The starting design was a 66-residue minibinder modelled against an NHL repeat-containing protein from Rotaria, possibly a single domain of it.

Target: MDEQRYLYVSDIGKVEVRRYQLGDKNGTLVAGGNGQGDGLSQLNIPTYLFVDREQNVYVSDNNNHRVMKWIKGATEGIVIAGGQGLGSALTQLQYPEGIFVDTLGTLYVADSHNHRVMRWTQGDKKQGAVIVGGNGSGAGANQFNGPRGLSFDRHGNLYVADRDNHRVQRFSIE

Starting binder: MKIYKKRIDGQLHLVLEVEEDGEIDTFYVPLDEDKELSVARLVVSDDGSDPEDVPNIIPENVEEVE

In silico complex, binder last:
Amino acid sequence: MDEQRYLYVSDIGKVEVRRYQLGDKNGTLVAGGNGQGDGLSQLNIPTYLFVDREQNVYVSDNNNHRVMKWIKGATEGIVIAGGQGLGSALTQLQYPEGIFVDTLGTLYVADSHNHRVMRWTQGDKKQGAVIVGGNGSGAGANQFNGPRGLSFDRHGNLYVADRDNHRVQRFSIE
Amino acid sequence: MKIYKKRIDGQLHLVLEVEEDGEIDTFYVPLDEDKELSVARLVVSDDGSDPEDVPNIIPENVEEVE
Repeated sequence: MDEQRYLYVSDIGKVEVRRYQLGDKNGTLVAGGNGQGDGLSQLNIPTYLFVDREQNVYVSDNNNHRVMKWIKGATEGIVIAGGQGLGSALTQLQYPEGIFVDTLGTLYVADSHNHRVMRWTQGDKKQGAVIVGGNGSGAGANQFNGPRGLSFDRHGNLYVADRDNHRVQRFSIE
Repeated sequence: MKIYKKRIDGQLHLVLEVEEDGEIDTFYVPLDEDKELSVARLVVSDDGSDPEDVPNIIPENVEEVE
């Protein structure tokens, strides 16, 4: 069974995501590529990516305050979080950054300018849940200042890059 | 794994070298000449592999080589 490696690249300048395989000099468009905007085929400052095992592409569409999912082969994305205007309601995001999707399809997002990490279960959910942060901007143990990158280790611990506090925090999540 | 920028035939590229089992797979991504960053985030994923084993690559501090 041959494994094939792909490189997915988010290009803020071209407002697109492309996939490259070995020997491929031009790549294949997999998300965006229809100009800057808030349409379902468009993006605005695509800052972070996640790619699942089915090669679906998740994009933090930062300046549209939403997270988008492009199913493999689709020409339009699906809004899976945010997209309800800029704000701090549980239906909203404010300049989302890091994202992660677990094997159950649960989305985790660093809601950077709301200083919180949120979780959206896929399906008919219209709002997220705050799992850490959301206690105002600050350097306290339960606070962030502009969280950006996030990741999980194999034990399920969440790591958050708390950029403007110049630290990485670890949380045990149940 | 190594990541750097290199100009090839007059075109700036982001270059990613991935080593596995003594083999080096090299990806070349053409970049714009503009002041804006053309690449915000990189994700490497094997076809049919678990993406959780592939590190996210953030190219913002990538050094250009000769």

The binder's fourth strand paired with a target strand, with backbone hydrogen bonds from binder A40, R41, V43 and S45 to target S10, Y8 and Y6. Its third strand laid F27 across target R5, Y6, L7, Y20, Q21 and L22, while binder E20, D25 and D46 formed salt bridges with target R5. All structures and outcomes here were computed, with nothing measured in a lab.

## Round 1: A40I

Binder A40 bonded to the target S10 backbone and touched I12 and T47. The prediction for A40I was affinity-neutral, and the starting design was kept. Isoleucine lay against target V9 instead, perhaps trading one set of contacts for another of similar value.

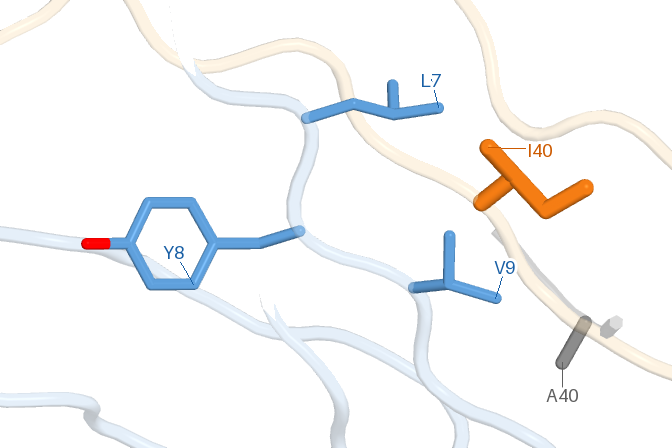
A40I near target L7, Y8 and V9, with the old side chain gray, the new one orange and target residues blue. In every panel, a dashed line is a polar contact in that particular model; the text goes by what most predictions agree on, which may be fewer bonds.

## Round 2: F27I

Binder F27 spanned the target patch of R5 to L7 and Y20 to L22. The predicted call on F27I was reduced binding. The variant could not be placed reliably, so the reason was uncertain, though a branched side chain may cover this patch less well than a ring.

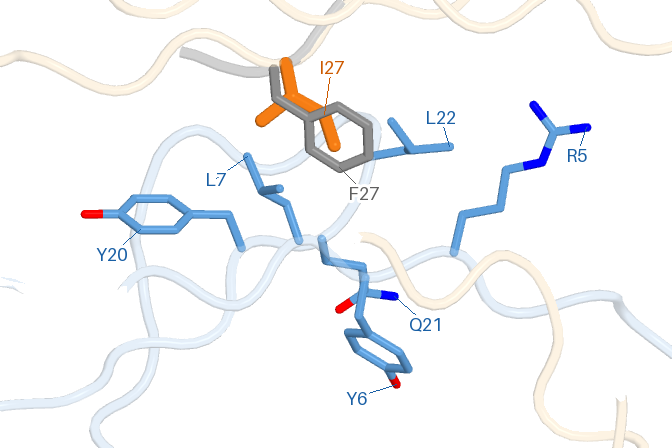
F27I with target R5, Y6, L7, Y20, Q21 and L22.

## Round 3: D46E

Binder D46, on the fourth strand, paired with target R5 near the like-charged E3. Against the best design so far, the modelled binding of D46E was judged about equivalent. Glutamate kept both the attraction and the repulsion, which may explain the tie.

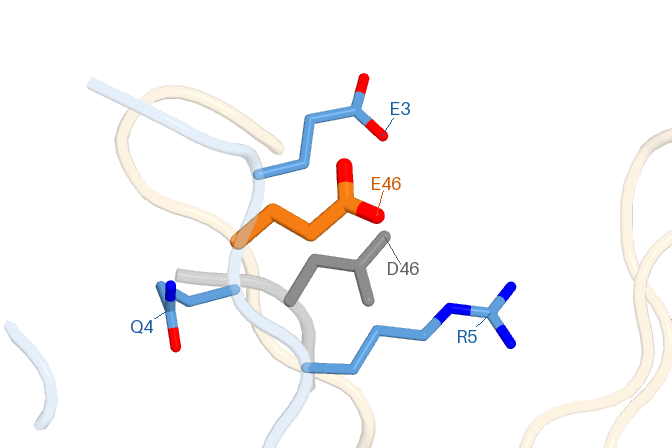
D46E beside target E3, Q4 and R5.

## Round 4: V39D

Binder V39, in the loop before the fourth strand, touched target V9. The V39D substitution greatly boosted predicted affinity and was carried forward. D39 hydrogen-bonded to target S10 through its backbone, lay against Y48 and L49, and bonded to the L49 backbone. Binder K35 also gained a salt bridge with target D11. Unlike valine, aspartate can accept a hydrogen bond with its side chain, which probably helped reseat the loop.

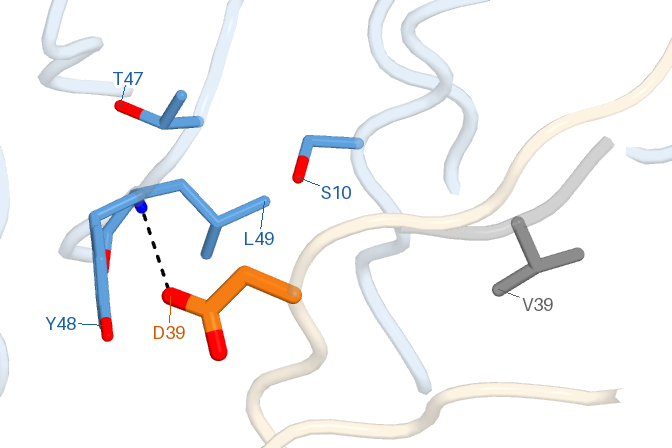
V39D with target S10, T47, Y48 and L49, the old binder overlaid on the new pose.

## Round 5: V54Q

Binder V54 sat in a loop without lasting contact with the target. When introduced, V54Q improved predicted binding, and it joined V39D in the best design so far. Glutamine rested on target F50 and V51 and hydrogen-bonded to the V51 backbone. Its longer reach and amide tip likely gave the loop another anchor.

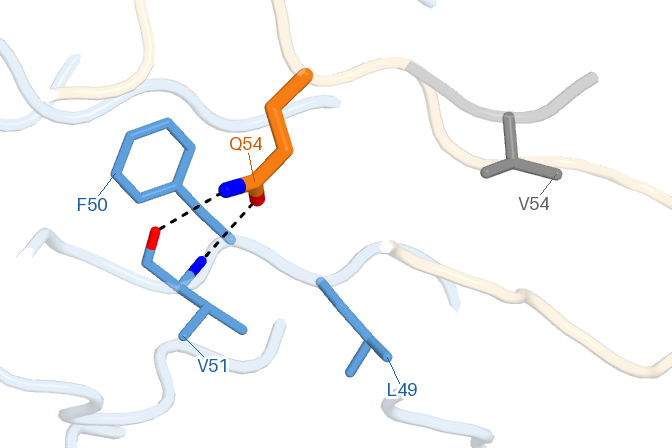
V54Q with target L49, F50 and V51, the old binder overlaid on the new pose.

## Round 6: D25L+D46E

Both binder aspartates formed salt bridges with target R5, and D25, on the third strand, also touched L22. D25L+D46E was predicted to be affinity-neutral and was not kept. L25 lay against target R5 and L22, while E46 retained its bridge. Nonpolar contact may have offset the lost charge pair.

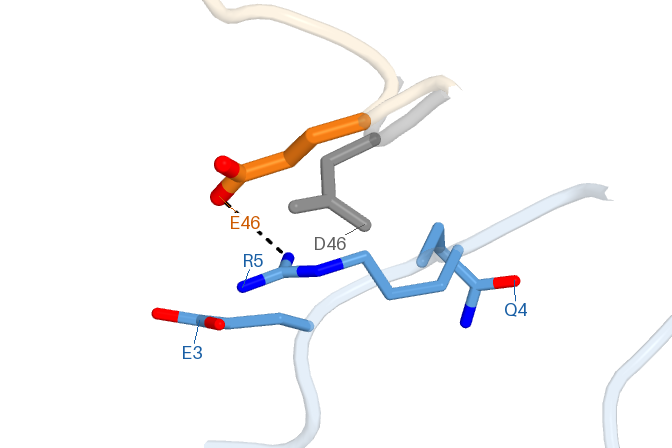
D46E, one of the pair, with target E3, Q4 and R5.

## Round 7: F27L+D50W

Binder F27 covered the patch around target L7 and Y20, while loop residue D50 paired with target R53 and touched T103. For F27L+D50W, the predicted call was sharply reduced binding. The binder moved, L27 no longer reached target R5 or Y6, and W50 met D52 and R53 without a salt bridge. Binder R41 also lost its backbone bond to target S10. Either substitution, or both, could have been responsible.

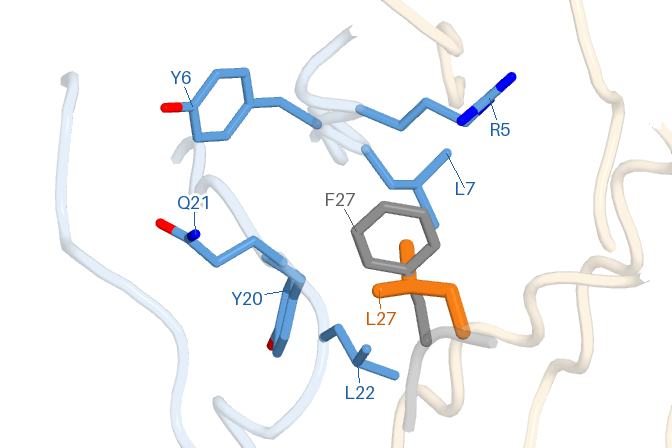
F27L with target R5, Y6, L7, Y20, Q21 and L22.

## Round 8: E20D

Binder E20, on the second strand, formed a salt bridge with target R5. The E20D variant was judged level with the best design so far in computed binding and was set aside. The shorter acid still reached R5, suggesting that either length served.

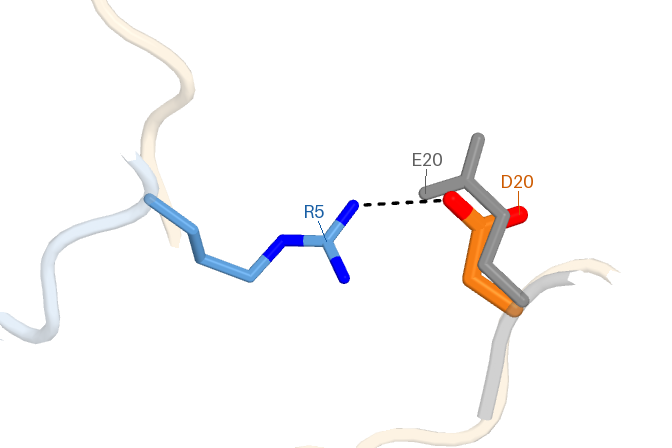
E20D beside target R5.

## Round 9: G48E

Binder G48, in the loop after the fourth strand, hydrogen-bonded to target R53 through its backbone. The G48E substitution compromised predicted affinity. E48 made no persistent contact, and nearby binder S45 and D47 lost their hold on target Q55. Glycine permits backbone angles that other residues resist, and this loop may have depended on them.

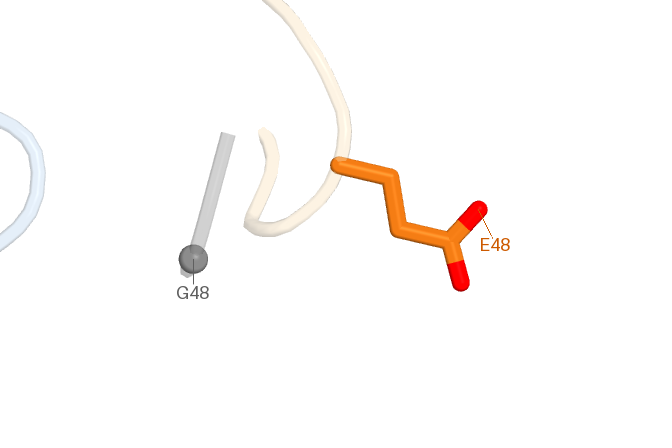
G48E, with the old binder overlaid on the new pose.

## Round 10: D47H+Q54M

Binder loop residue D47 bonded to the target Q4 backbone, touched Y6 and Q55, and paired with K72, while binder Q54 held target F50 and V51. Introduced together, D47H+Q54M impaired predicted binding. H47 kept only its Q4 contacts, and M54 merely grazed V51. Both the lost salt bridge and the lost hydrogen bond to V51 were plausible causes, and their shares could not be separated.

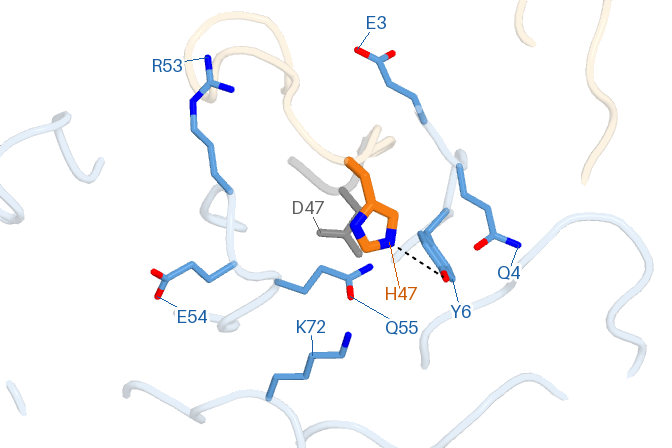
D47H with target residues including Q4, Y6, Q55 and K72.

## Round 11: L16V+K35T

Binder L16, on the second strand, touched target L7, and loop residue K35 paired with target D11. The prediction for L16V+K35T was affinity-enhancing, and both were carried forward. V16 still met L7, while T35 only brushed D11. Elsewhere, binder D39 gained a backbone bond with target I12, and binder E52 a salt bridge with target R154. The benefit may therefore have been indirect, and neither substitution could be credited alone.

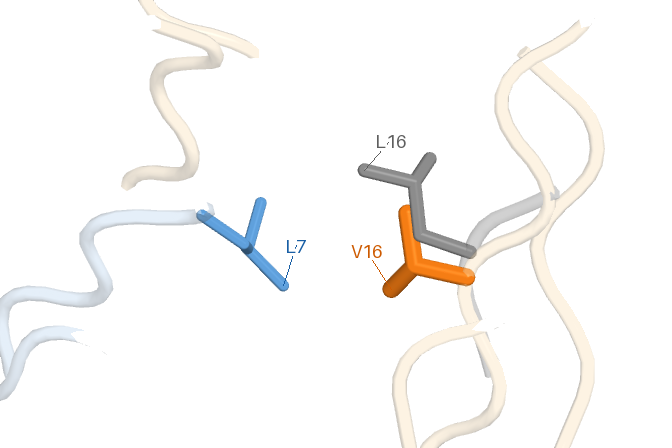
L16V beside target L7.

## Round 12: V29M+D46Q

Binder V29, on the third strand, touched target Y20, and binder D46 paired with target R5. The predicted call on V29M+D46Q was weaker binding. M29 reached target L7 as well as Y20, but neighbouring binder P30 lost Y20. Q46 touched target E3 and had no salt bridge. Crowding near Y20, the missing charge, or both might have contributed.

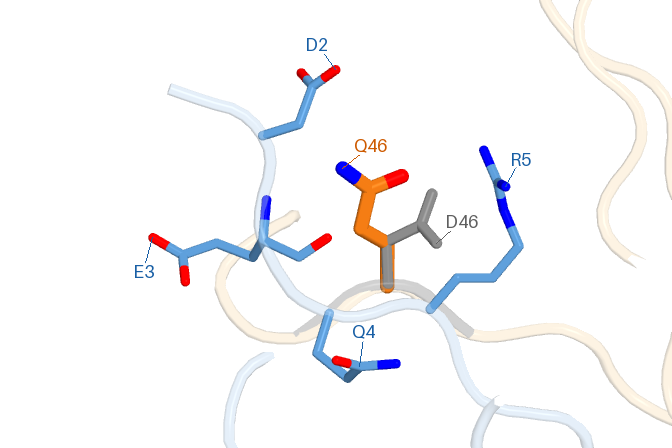
D46Q with target D2, E3, Q4 and R5.

## Round 13: D46I

The partner of binder D46 was again target R5. Compared with the best design so far, D46I was judged about equal in predicted binding and was not adopted. Isoleucine gave up the bridge and leaned on target E3. That bridge thus seemed dispensable, casting suspicion on V29M in the previous round without proving its role.

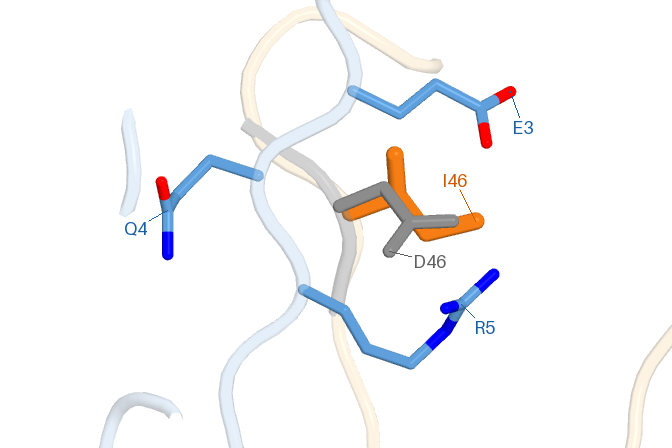
D46I with target E3, Q4 and R5.

## Round 14: F27W

Binder F27 lay across target R5 to L7 and Y20 to L22. The F27W substitution left predicted affinity about the same, so phenylalanine stayed. Tryptophan covered the patch apart from Q21 and hydrogen-bonded to the Y20 backbone. Another broad aromatic ring could apparently do the same job.

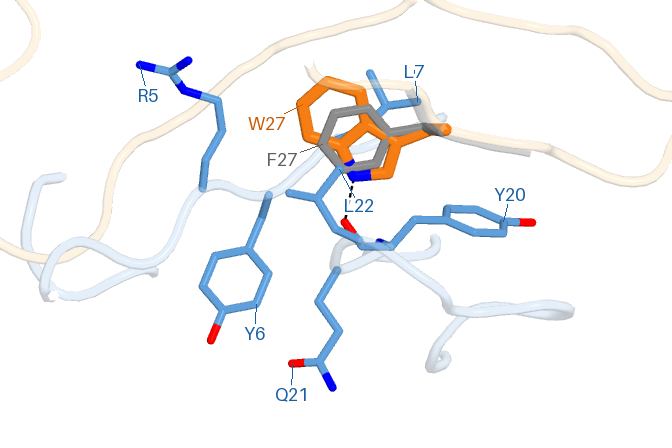
F27W with target R5, Y6, L7, Y20, Q21 and L22.

## Round 15: D25R

Binder D25 paired with target R5 and touched L22. When introduced, D25R impaired modelled binding. Arginine kept only the L22 contact, and the bridge from binder E52 to target R154 disappeared. Since leucine had been tolerated here alongside D46E, placing a positive charge near R5 was a likelier cause than simply removing the acid.

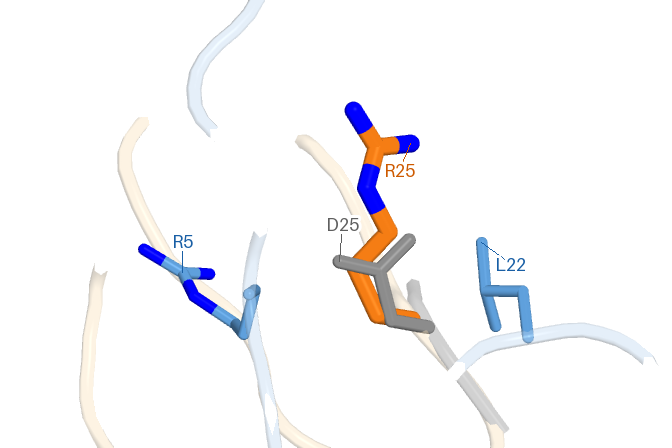
D25R with target R5 and L22.

## Round 16: F27L+D32Q

Binder F27 occupied the patch around target L7 and Y20, and loop residue D32 paired with target K14. F27L+D32Q was predicted to be strongly affinity-reducing. The binder settled differently, with L27 touching only target Q21 and L22, Q32 meeting K14 without a salt bridge, and D39 leaving I12. Both pairs containing F27L had fared badly, implicating the lost ring, although F27L was never tested alone.

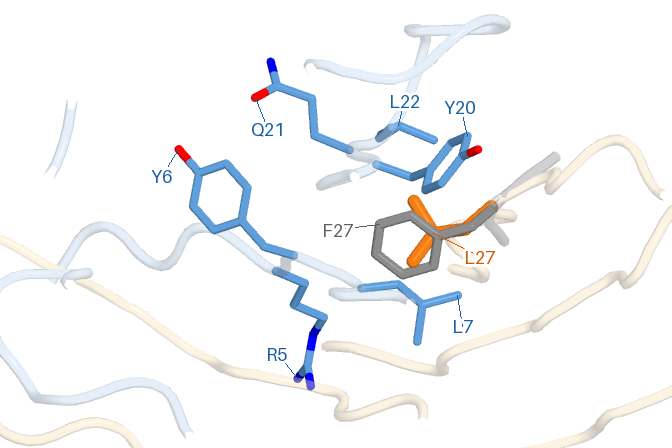
F27L, one of the pair, with target R5 to L7 and Y20 to L22.

## Round 17: F27D

The ring of binder F27 rested on a patch that included target Y6, L7, Y20 and L22. For F27D, the predicted call was much weaker binding. Aspartate touched only L22 and hydrogen-bonded to the target G23 backbone. A small, charged group probably could not replace the ring's broad nonpolar contact.

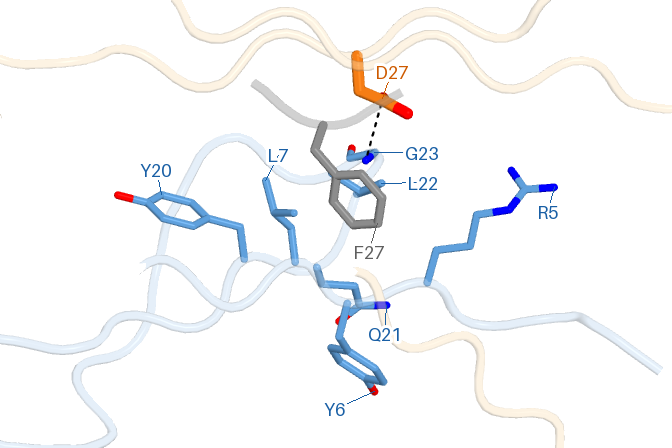
F27D with target R5 to L7 and Y20 to G23.

## Round 18: D46E

Binder D46 still paired with target R5, now in a design carrying the accepted substitutions. The predicted binding of D46E was judged comparable to the best design so far, which was retained. Glutamate kept the bridge but approached target E3, and binder E52 lost its pairing with target R154. The extra length again seemed to offer no net benefit.

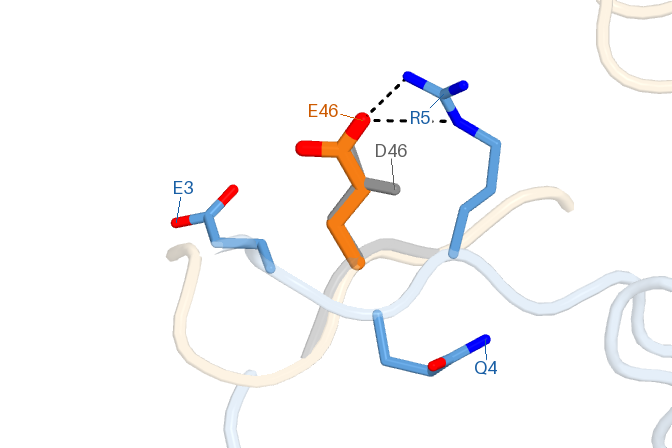
D46E with target E3, Q4 and R5.

## The resulting design

The best design overall carried L16V+K35T+V39D+V54Q. It was predicted to bind far better than the start, with a confidently modelled interface.

Final binder: MKIYKKRIDGQLHLVVEVEEDGEIDTFYVPLDEDTELSDARLVVSDDGSDPEDQPNIIPENVEEVE

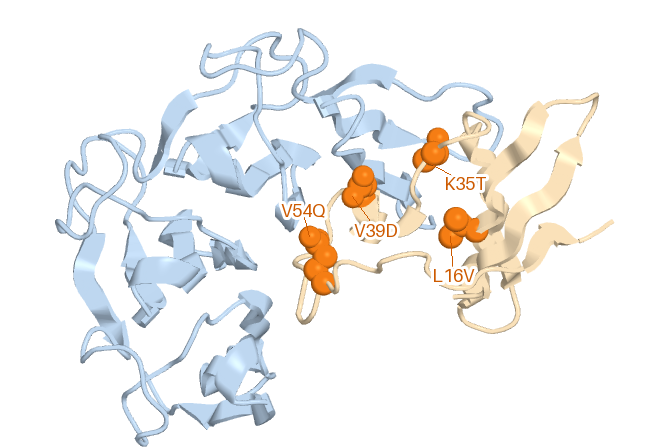
The final complex, with the target pale blue, the binder pale orange and side chains that differ from the start as orange spheres.

The predictions favored a binder that paired R41, V43 and S45 with the backbone of target S10, Y8 and Y6, and anchored the loops on either side. Aspartate at binder position 39, which ended up against target I12, gave the largest predicted gain. Glutamine at 54 supplied a hydrogen bond to target V51, and glycine suited the loop at 48 beside target R53. Binder V16 and T35 were favored as a pair.

At binder position 27, the predictions favored an aromatic ring, phenylalanine or tryptophan, over the patch around target L7 and Y20. Near target R5 they allowed more freedom: either acid at binder position 20, and either acid or isoleucine at 46. They disfavored a smaller aliphatic or acidic residue at 27, arginine at 25 and glutamate at 48, along with the combinations D47H+Q54M and V29M+D46Q.